A nanobody against a Planctomycetota DUF488 domain-containing protein

The binder covers a surface of the target where strands, helices and loops meet, mixing hydrophobic and charged side chains. All structures and outcomes here are computed predictions, not measurements.

Target: MSVGIKTKSIYDEGTPGEGFRLLVMRRWPRGIRKTRIDEWDRDLSPSLGLLNDWIKKKIHFKEFKKRYVNEMRGSLQRQKIQLLAERAEKETIILLCHEEEDTYCHRKMLKELIDKCR

Starting nanobody: QVQLVETGGGLVQAGGSLRLSCAASGNILLISTMGWFRQAPGKQRELVAAITKYGMTDYADSVKGRFTISRDNTKGSVYLQMNSLKPEDTAVYYCAARLFLIPRGSYNYWGRGTQVTVSS

In silico complex, binder last:
């Protein structure tokens, strides 16, 4: 299974031919050239309000995950997730954000949502 | 399932200004990039200016400092303010849109075009 959805920190080194590089962040990451990214999408990242609540430690991960998944039920988000699921049948898509680890990052949740549509 | 309609073309003297407008309809929320291309008779179509959903712009060298692209995401409209026009800017100007996941530099929806003629 060489194709599908993969997750990675934008600060990890890229490999030529690794896949379609989709940045899912509200803001452009510091120090990253545009050539590192094939597409930048804010709609599949946490809303600003949700992100602020998480960063300021107003909510725990269980609530962050619940709210993020709910945000991804929007009409536009569902359409984009379906398109990504269809494309992932034919090529590797790399979901990128700034977090070093997947465990508590929306990119892992987004991968799970896309994989459920496959 | 996006349609693009250009307006604002016409005849103008060198040194003058025009403002082009493009209205998008249909599934406009999936549009990532909108842009303006132009094609003079016998020449290849070329990018003039592009703007992403998030406001990032790109301009052809030949128009930098003279042309300004702007975008209204709510209306699905893009605008090109063209100042200090030269006879070399004479062309048919086309509005174009690139949807989510279409490779950067590729546009999958196009308007019919509007003629801009700059007289000396």
């Amino acid at each position: 299974m060489s194709v599908g959805i993969k997750t990675k920190s934008i600060y990890d080194e890229g490999t030529p031919g690794e896949g379609f590089r989709l940045l899912v962040m509200r803001r452009w990451p510091r120090g990253i050239r545009k050539t590192r990214i094939d597409e930048w999408d804010r709609d599949l990242s946490p809303s600003l309000g949700l992100l602020n609540d998480w960063i300021k430690k107003k909510i725990h991960f269980k609530e962050f995950k619940k709210r993020y998944v709910n945000e991804m039920r929007g009409s536009l988000q569902r359409q984009k997730i379906q398109l990504l699921a269809e494309r992932a049948e034919k090529e590797t898509i790399i979901l990128l954000c700034h977090e070093e680890e997947d465990t508590y990052c929306h990119r892992k949740m987004l991968k799970e949502l896309i994989d459920k549509c496959r | 399932q996006v349609q693009l309609v250009e307006t604002g073309g016409g005849l103008v003297q060198a040194g003058g200004s025009l403002r082009l407008s493009c209205a998008a309809s249909g599934n406009i929320l999936l549009i990532s990039t909108m842009g303006w291309f132009r094609q003079a008779p016998g020449k290849q179509r070329e990018l003039v200016a592009a703007i992403t959903k998030y406001g990032m712009t790109d301009y052809a060298d030949s128009v930098k400092g003279r042309f300004t692209i702007s975008r209204d995401n709510t209306k699905g409209s893009v605008y090109l303010q063209m100042n200090s026009l030269k006879p070399e800017d004479t062309a048919v100007y086309y509005c174009a849109a690139r949807l989510f996941l279409i490779p950067r530099g590729s546009y999958n929806y196009w308007g019919r075009g509007t003629q801009v003629t700059v007289s000396s």

Numbering is sequential along each chain, not by an antibody scheme. Every substitution is in the binder and is judged against the reference, the best design so far.

Round 1. Problem: Characterise the predicted binding outcome of L29→I with Y54→R. Solution: Greatly impaired, with no reliable placement of the binder. In the reference, L29 in CDR1 rests on target L76, while Y54 in CDR2 lies against target W40, D41 and R42 and hydrogen bonds to R42's backbone. Arginine beside R42 could be repelled, but neither substitution is isolated.

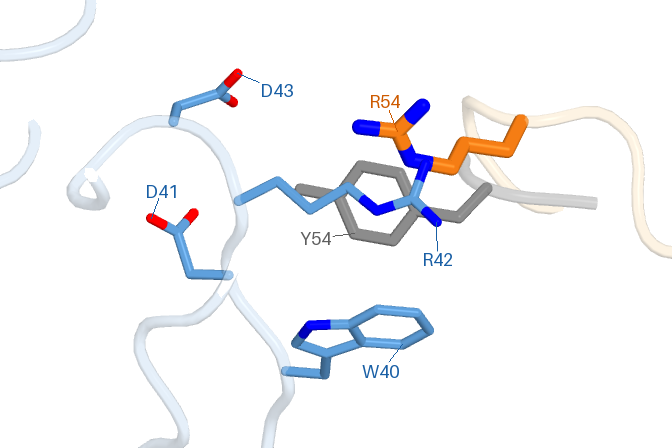
Y54→R near target W40, D41, R42 and D43, with the old side chain gray, the new one orange and target residues blue. Throughout, dashed lines are the polar contacts of just the one model drawn; the text goes by what most predictions agree on, which may be fewer bonds.

Round 2. Problem: Should we worry about F100→R? Solution: Yes, binding is predicted to worsen greatly, and the pose becomes uncertain. F100 in CDR3 sits among target L22, E39, D41, K80 and L84. Despite the nearby acids, arginine probably cannot replace a ring that covers leucines, and K80 may repel it.

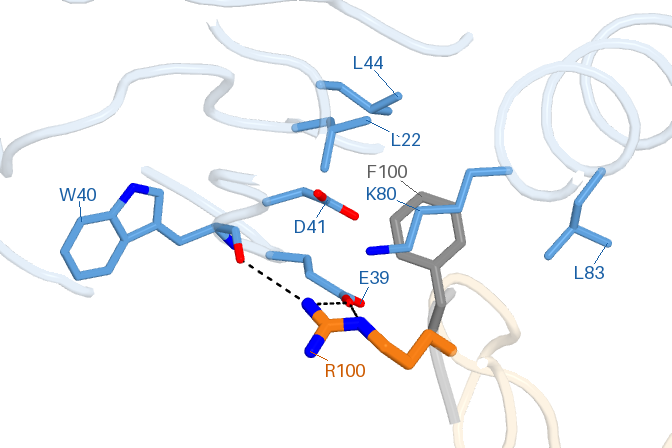
F100→R with target L22, E39, W40, D41, L44, K80 and L83.

Round 3. Problem: With R98→K and F100→L, would you predict a stronger or weaker binder? Solution: Much weaker, with no trustworthy pose. R98 in CDR3 forms a salt bridge with target E39. Lysine keeps the charge but offers fewer hydrogen bonds, and leucine lacks F100's flat face. Either change could be responsible.

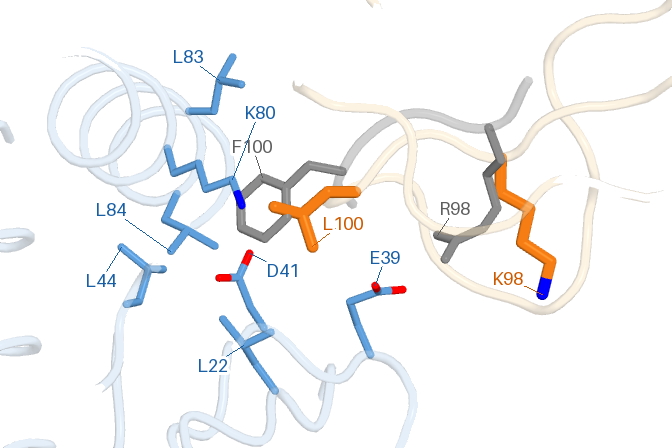
F100→L and R98→K with target L22, E39, D41, L44, K80, L83 and L84.

Round 4. Problem: Is predicted binding enhanced by F100→Y with L101→M? Solution: Yes, enhanced, and this becomes the reference. Y100 trades target L22 and L84 for L83 and adds a hydrogen bond to D41. Like the leucine, M101 touches target F20, L83 and L84 and makes backbone hydrogen bonds to E39 and R87. It stops resting against R87 but reaches L22, E39 and I93. Elsewhere, binder S32 gains a hydrogen bond to target E39, binder M56 meets target W28, and binder T57's backbone bonds to target K34. A hydroxyl facing an acid and a flexible chain filling a hydrophobic patch may both help.

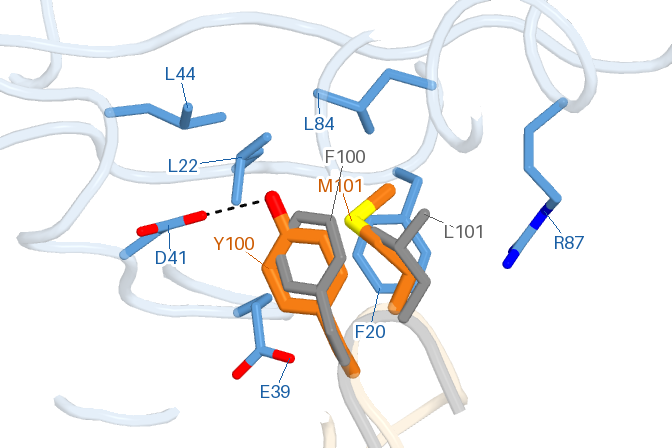
L101→M and F100→Y with target F20, L22, E39, D41, L44, L84 and R87.

Round 5. Problem: Explain what L29→T with D58→T does to predicted binding. Solution: It leaves binding about unchanged, so the reference stands. Position 29 only grazes target L76 and Q79 with either side chain, and position 58 in CDR2 loses a faint contact with target K34. Both appear peripheral.

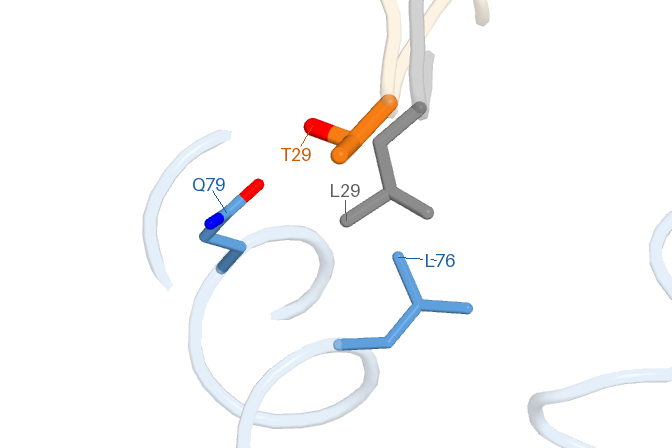
L29→T with target L76 and Q79.

Round 6. Problem: Is L30→F expected to let the binder engage the target more strongly? Solution: Yes, more strongly, and it joins the reference. L30 in CDR1 leans on target K80, whereas F30 covers Q79 too. The broader ring probably buries more of the nonpolar stems of these helical residues.

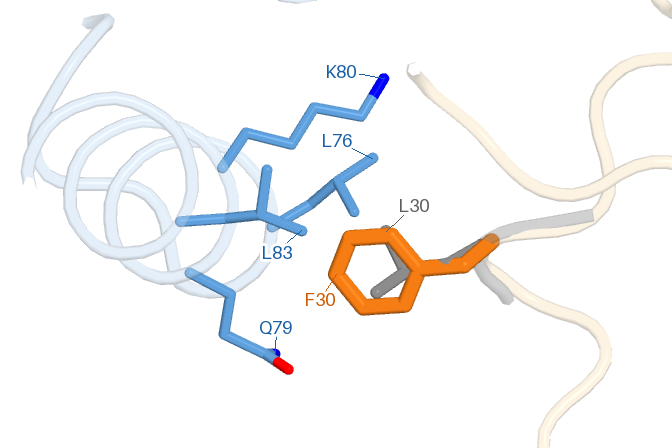
L30→F with target L76, Q79, K80 and L83.

Round 7. Problem: Characterise the predicted binding outcome of R98→K with Y100→P. Solution: Greatly impaired, and the model cannot settle on a pose. The pair alters the salt bridge to target E39 and removes the ring and hydroxyl that meet target D41. Proline may also distort CDR3. Lysine's own share remains unknown.

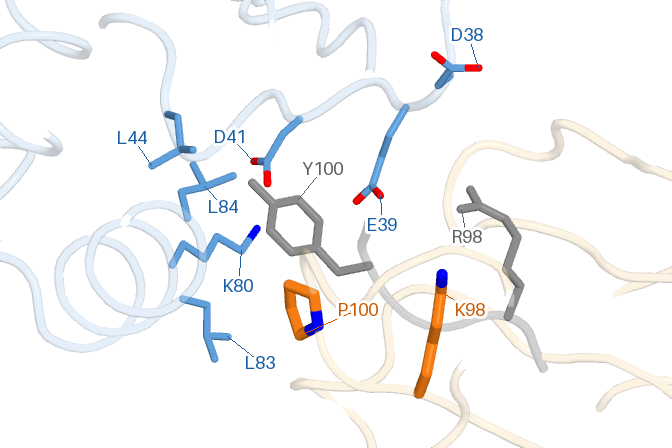
Y100→P and R98→K with target D38, E39, D41, L44, K80, L83 and L84.

Round 8. Problem: Should we worry about T52→N? Solution: No, it seems to leave predicted binding alone, and the reference stays. T52 in CDR2 has no consistent partner, and asparagine merely brushes target W40. Binder Y54 loses contact with target D41 at no evident cost.

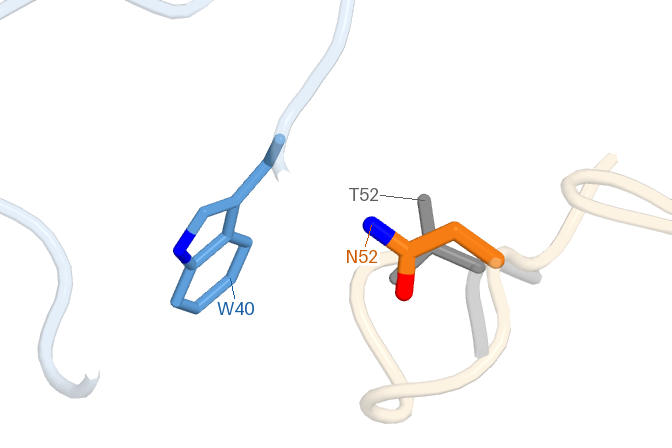
T52→N with target W40.

Round 9. Problem: With T52→N, T57→Y, L99→P and I102→A, would you predict a stronger or weaker binder? Solution: Stronger, and all four enter the reference. The contacts do not explain why. N52 brushes target W40, position 57 keeps its backbone bond to K34, position 99 still skims E39, and A102 adds a faint touch of D38 to that of F20. Binder L29, Y54 and P103 actually lose contact with target L76, D41 and F20, respectively. Proline might steady CDR3, but only T52→N has been tried alone, and it was neutral.

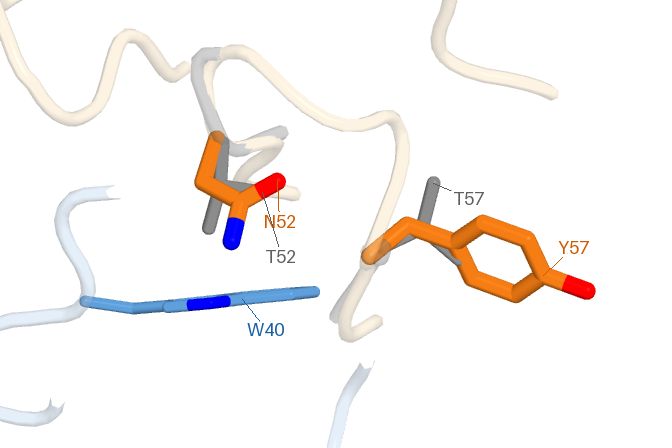
T57→Y and T52→N with target W40.

Round 10. Problem: Is predicted binding enhanced by M56→D? Solution: No, diminished. M56 in CDR2 nestles against target W28, K34 and W40, while aspartate makes only glancing contact with W40 and R42. Binder Y57 also loses its backbone bond to K34. A short, charged side chain seems a poor partner for the tryptophans, even with basic residues nearby.

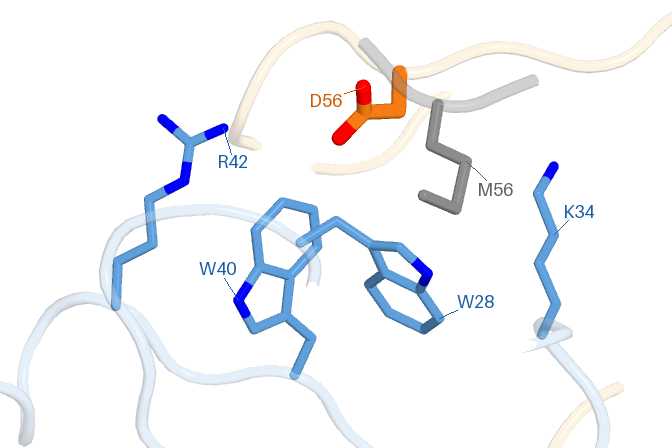
M56→D with target W28, K34, W40 and R42.

Round 11. Problem: Explain what D58→L does to predicted binding. Solution: It impairs binding. Leucine loses aspartate's faint contact with target K34, but so did threonine in round 5 without penalty, so that loss is an insufficient explanation. A larger hydrophobic group left without a partner may be unfavorable.

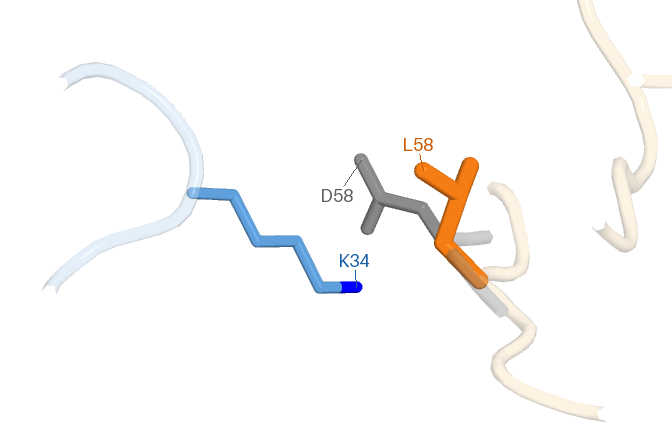
D58→L with target K34.

Round 12. Problem: Are Y57→I, R98→V, M101→I and P103→R expected to let the binder engage the target more strongly? Solution: No, far less strongly. V98 loses the salt bridge to target E39. I101 keeps its backbone bonds and rests on target F20, L84 and R87, but gives up side-chain contact with L22, E39, L83 and I93. I57 still bonds to target K34, and R103 grazes target F20 and the like-charged R87. Binder L29 regains target L76 and binder Y54 bonds to target W40's backbone, while binder R104 leaves target D38. The losses at 98 and 101 are plausible causes, though neither is isolated.

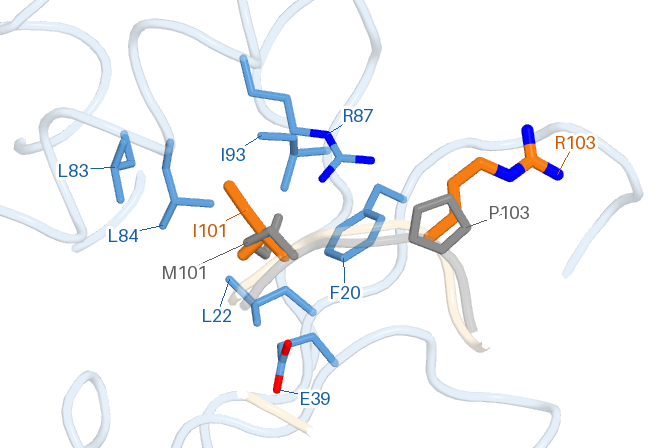
M101→I and P103→R with target F20, L22, E39, L83, L84, R87 and I93.

Round 13. Problem: Characterise the predicted binding outcome of Y54→D, Y100→F, M101→L and A102→V. Solution: Greatly impaired. D54 still touches target W40 and R42, swapping the bond to R42's backbone for a salt bridge. Restoring F100 and L101 forfeits hydrogen bonds to target D41 and E39 and contact with I93, and V102 has no lasting partner. The new salt bridge evidently does not offset the other changes.

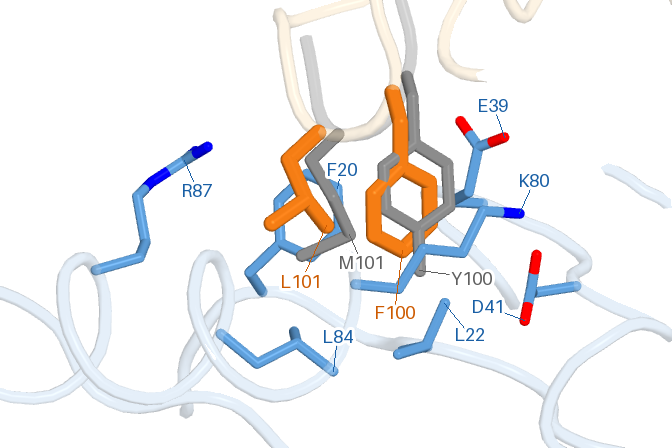
M101→L and Y100→F with target F20, L22, E39, D41, K80, L84 and R87.

Round 14. Problem: Should we worry about Y54→W? Solution: No, predicted binding is comparable, and the reference keeps tyrosine. Tryptophan spreads across target W40, D41, R42 and D43, bonding to W40's backbone instead of R42's. Either aromatic ring seems to serve, and wider contact brings no clear gain.

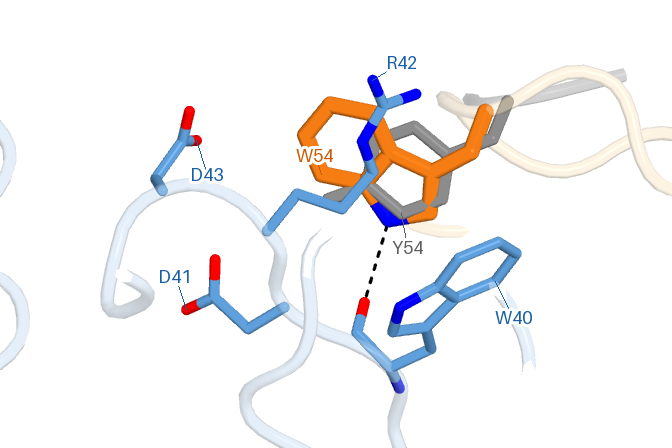
Y54→W with target W40, D41, R42 and D43.

Round 15. Problem: With Y54→K, D58→S, Y100→S and R104→H, would you predict a stronger or weaker binder? Solution: Much weaker, and the binder moves to another site. K54 now meets target E100 and E101, S100 meets target W54 and Y104, and S58 has no regular partner. H104 lies against target Y11 and H98, whereas R104 lay on T35 and D38. Removing both rings plausibly unseats the binder, though all four changes arrive together.

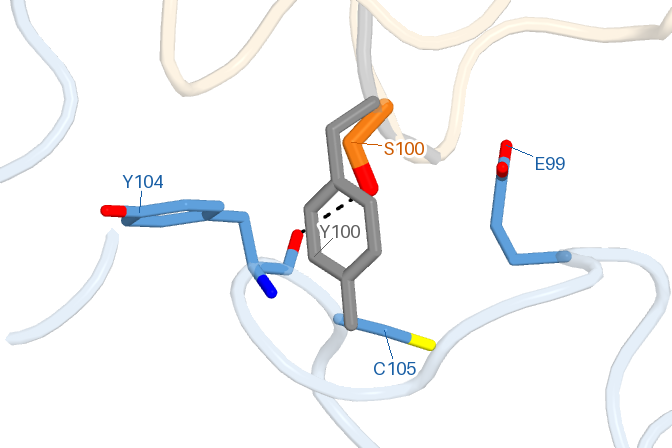
Y100→S with target E99, Y104 and C105, the old binder laid onto the new pose.

Round 16. Problem: Is predicted binding enhanced by F30→Y, S32→D, M101→F and A102→D? Solution: No, greatly diminished, with no dependable pose. In the reference, F30 covers target L76, Q79, K80 and L83, S32 bonds to E39, M101 fills the patch around L22, and A102 skims F20 and D38. The new aspartates could be repelled by target E39 and D38, and the bulkier replacements may crowd their sites, but the causes cannot be separated.

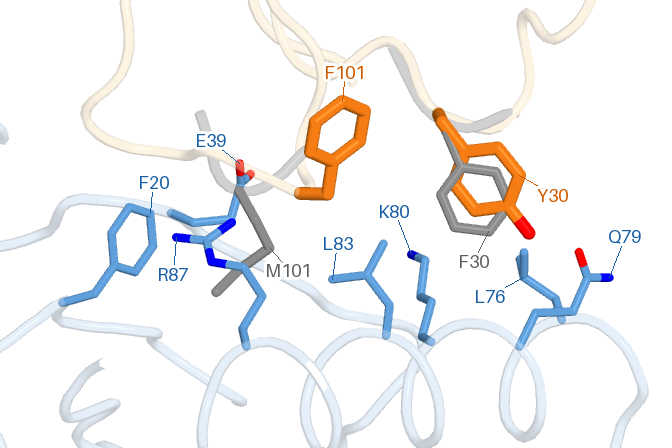
M101→F and F30→Y with target F20, E39, L76, Q79, K80, L83 and R87, the variant laid onto the earlier design's pose.

The best design is the reference from round 9, carrying L30→F, T52→N, T57→Y, L99→P, F100→Y, L101→M and I102→A. It is predicted to bind far better than the start, with a confidently modelled interface.

Final nanobody: QVQLVETGGGLVQAGGSLRLSCAASGNILFISTMGWFRQAPGKQRELVAAINKYGMYDYADSVKGRFTISRDNTKGSVYLQMNSLKPEDTAVYYCAARPYMAPRGSYNYWGRGTQVTVSS

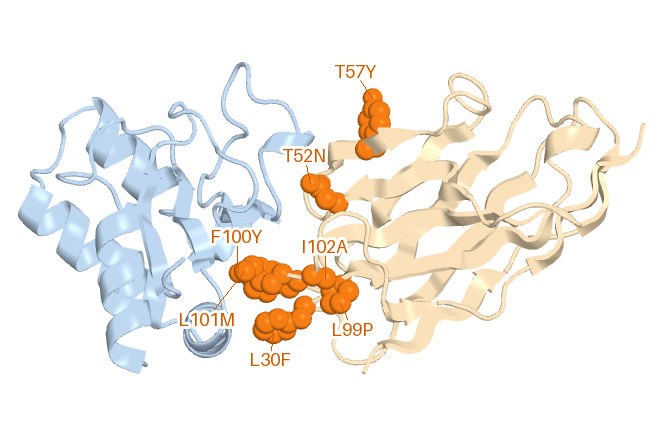
The final complex, target pale blue and binder pale orange, with side chains that differ from the start as orange spheres.

The predictions favor a CDR3 with tyrosine at 100, bonding to target D41, and methionine at 101, reaching target F20, L22, L83, L84 and I93, although these improved the design only as a pair. Binder R98 and S32 supply polar partners for target E39, and every variant replacing either fares far worse, always alongside other substitutions. Around this core, the predictions favor phenylalanine at 30 against the target helix bearing Q79 and K80, an aromatic ring at 54 over target W40 and R42, and methionine at 56 by target W28 and W40. Binder K53 pairs with target D43 but is never varied, while positions 29 and 52 appear to have some latitude.

The single substitutions argue against arginine at 100, aspartate at 56 and leucine at 58. Less directly, the combinations argue against charged residues at 54, non-aromatic residues at 100 and acids facing target D38 and E39.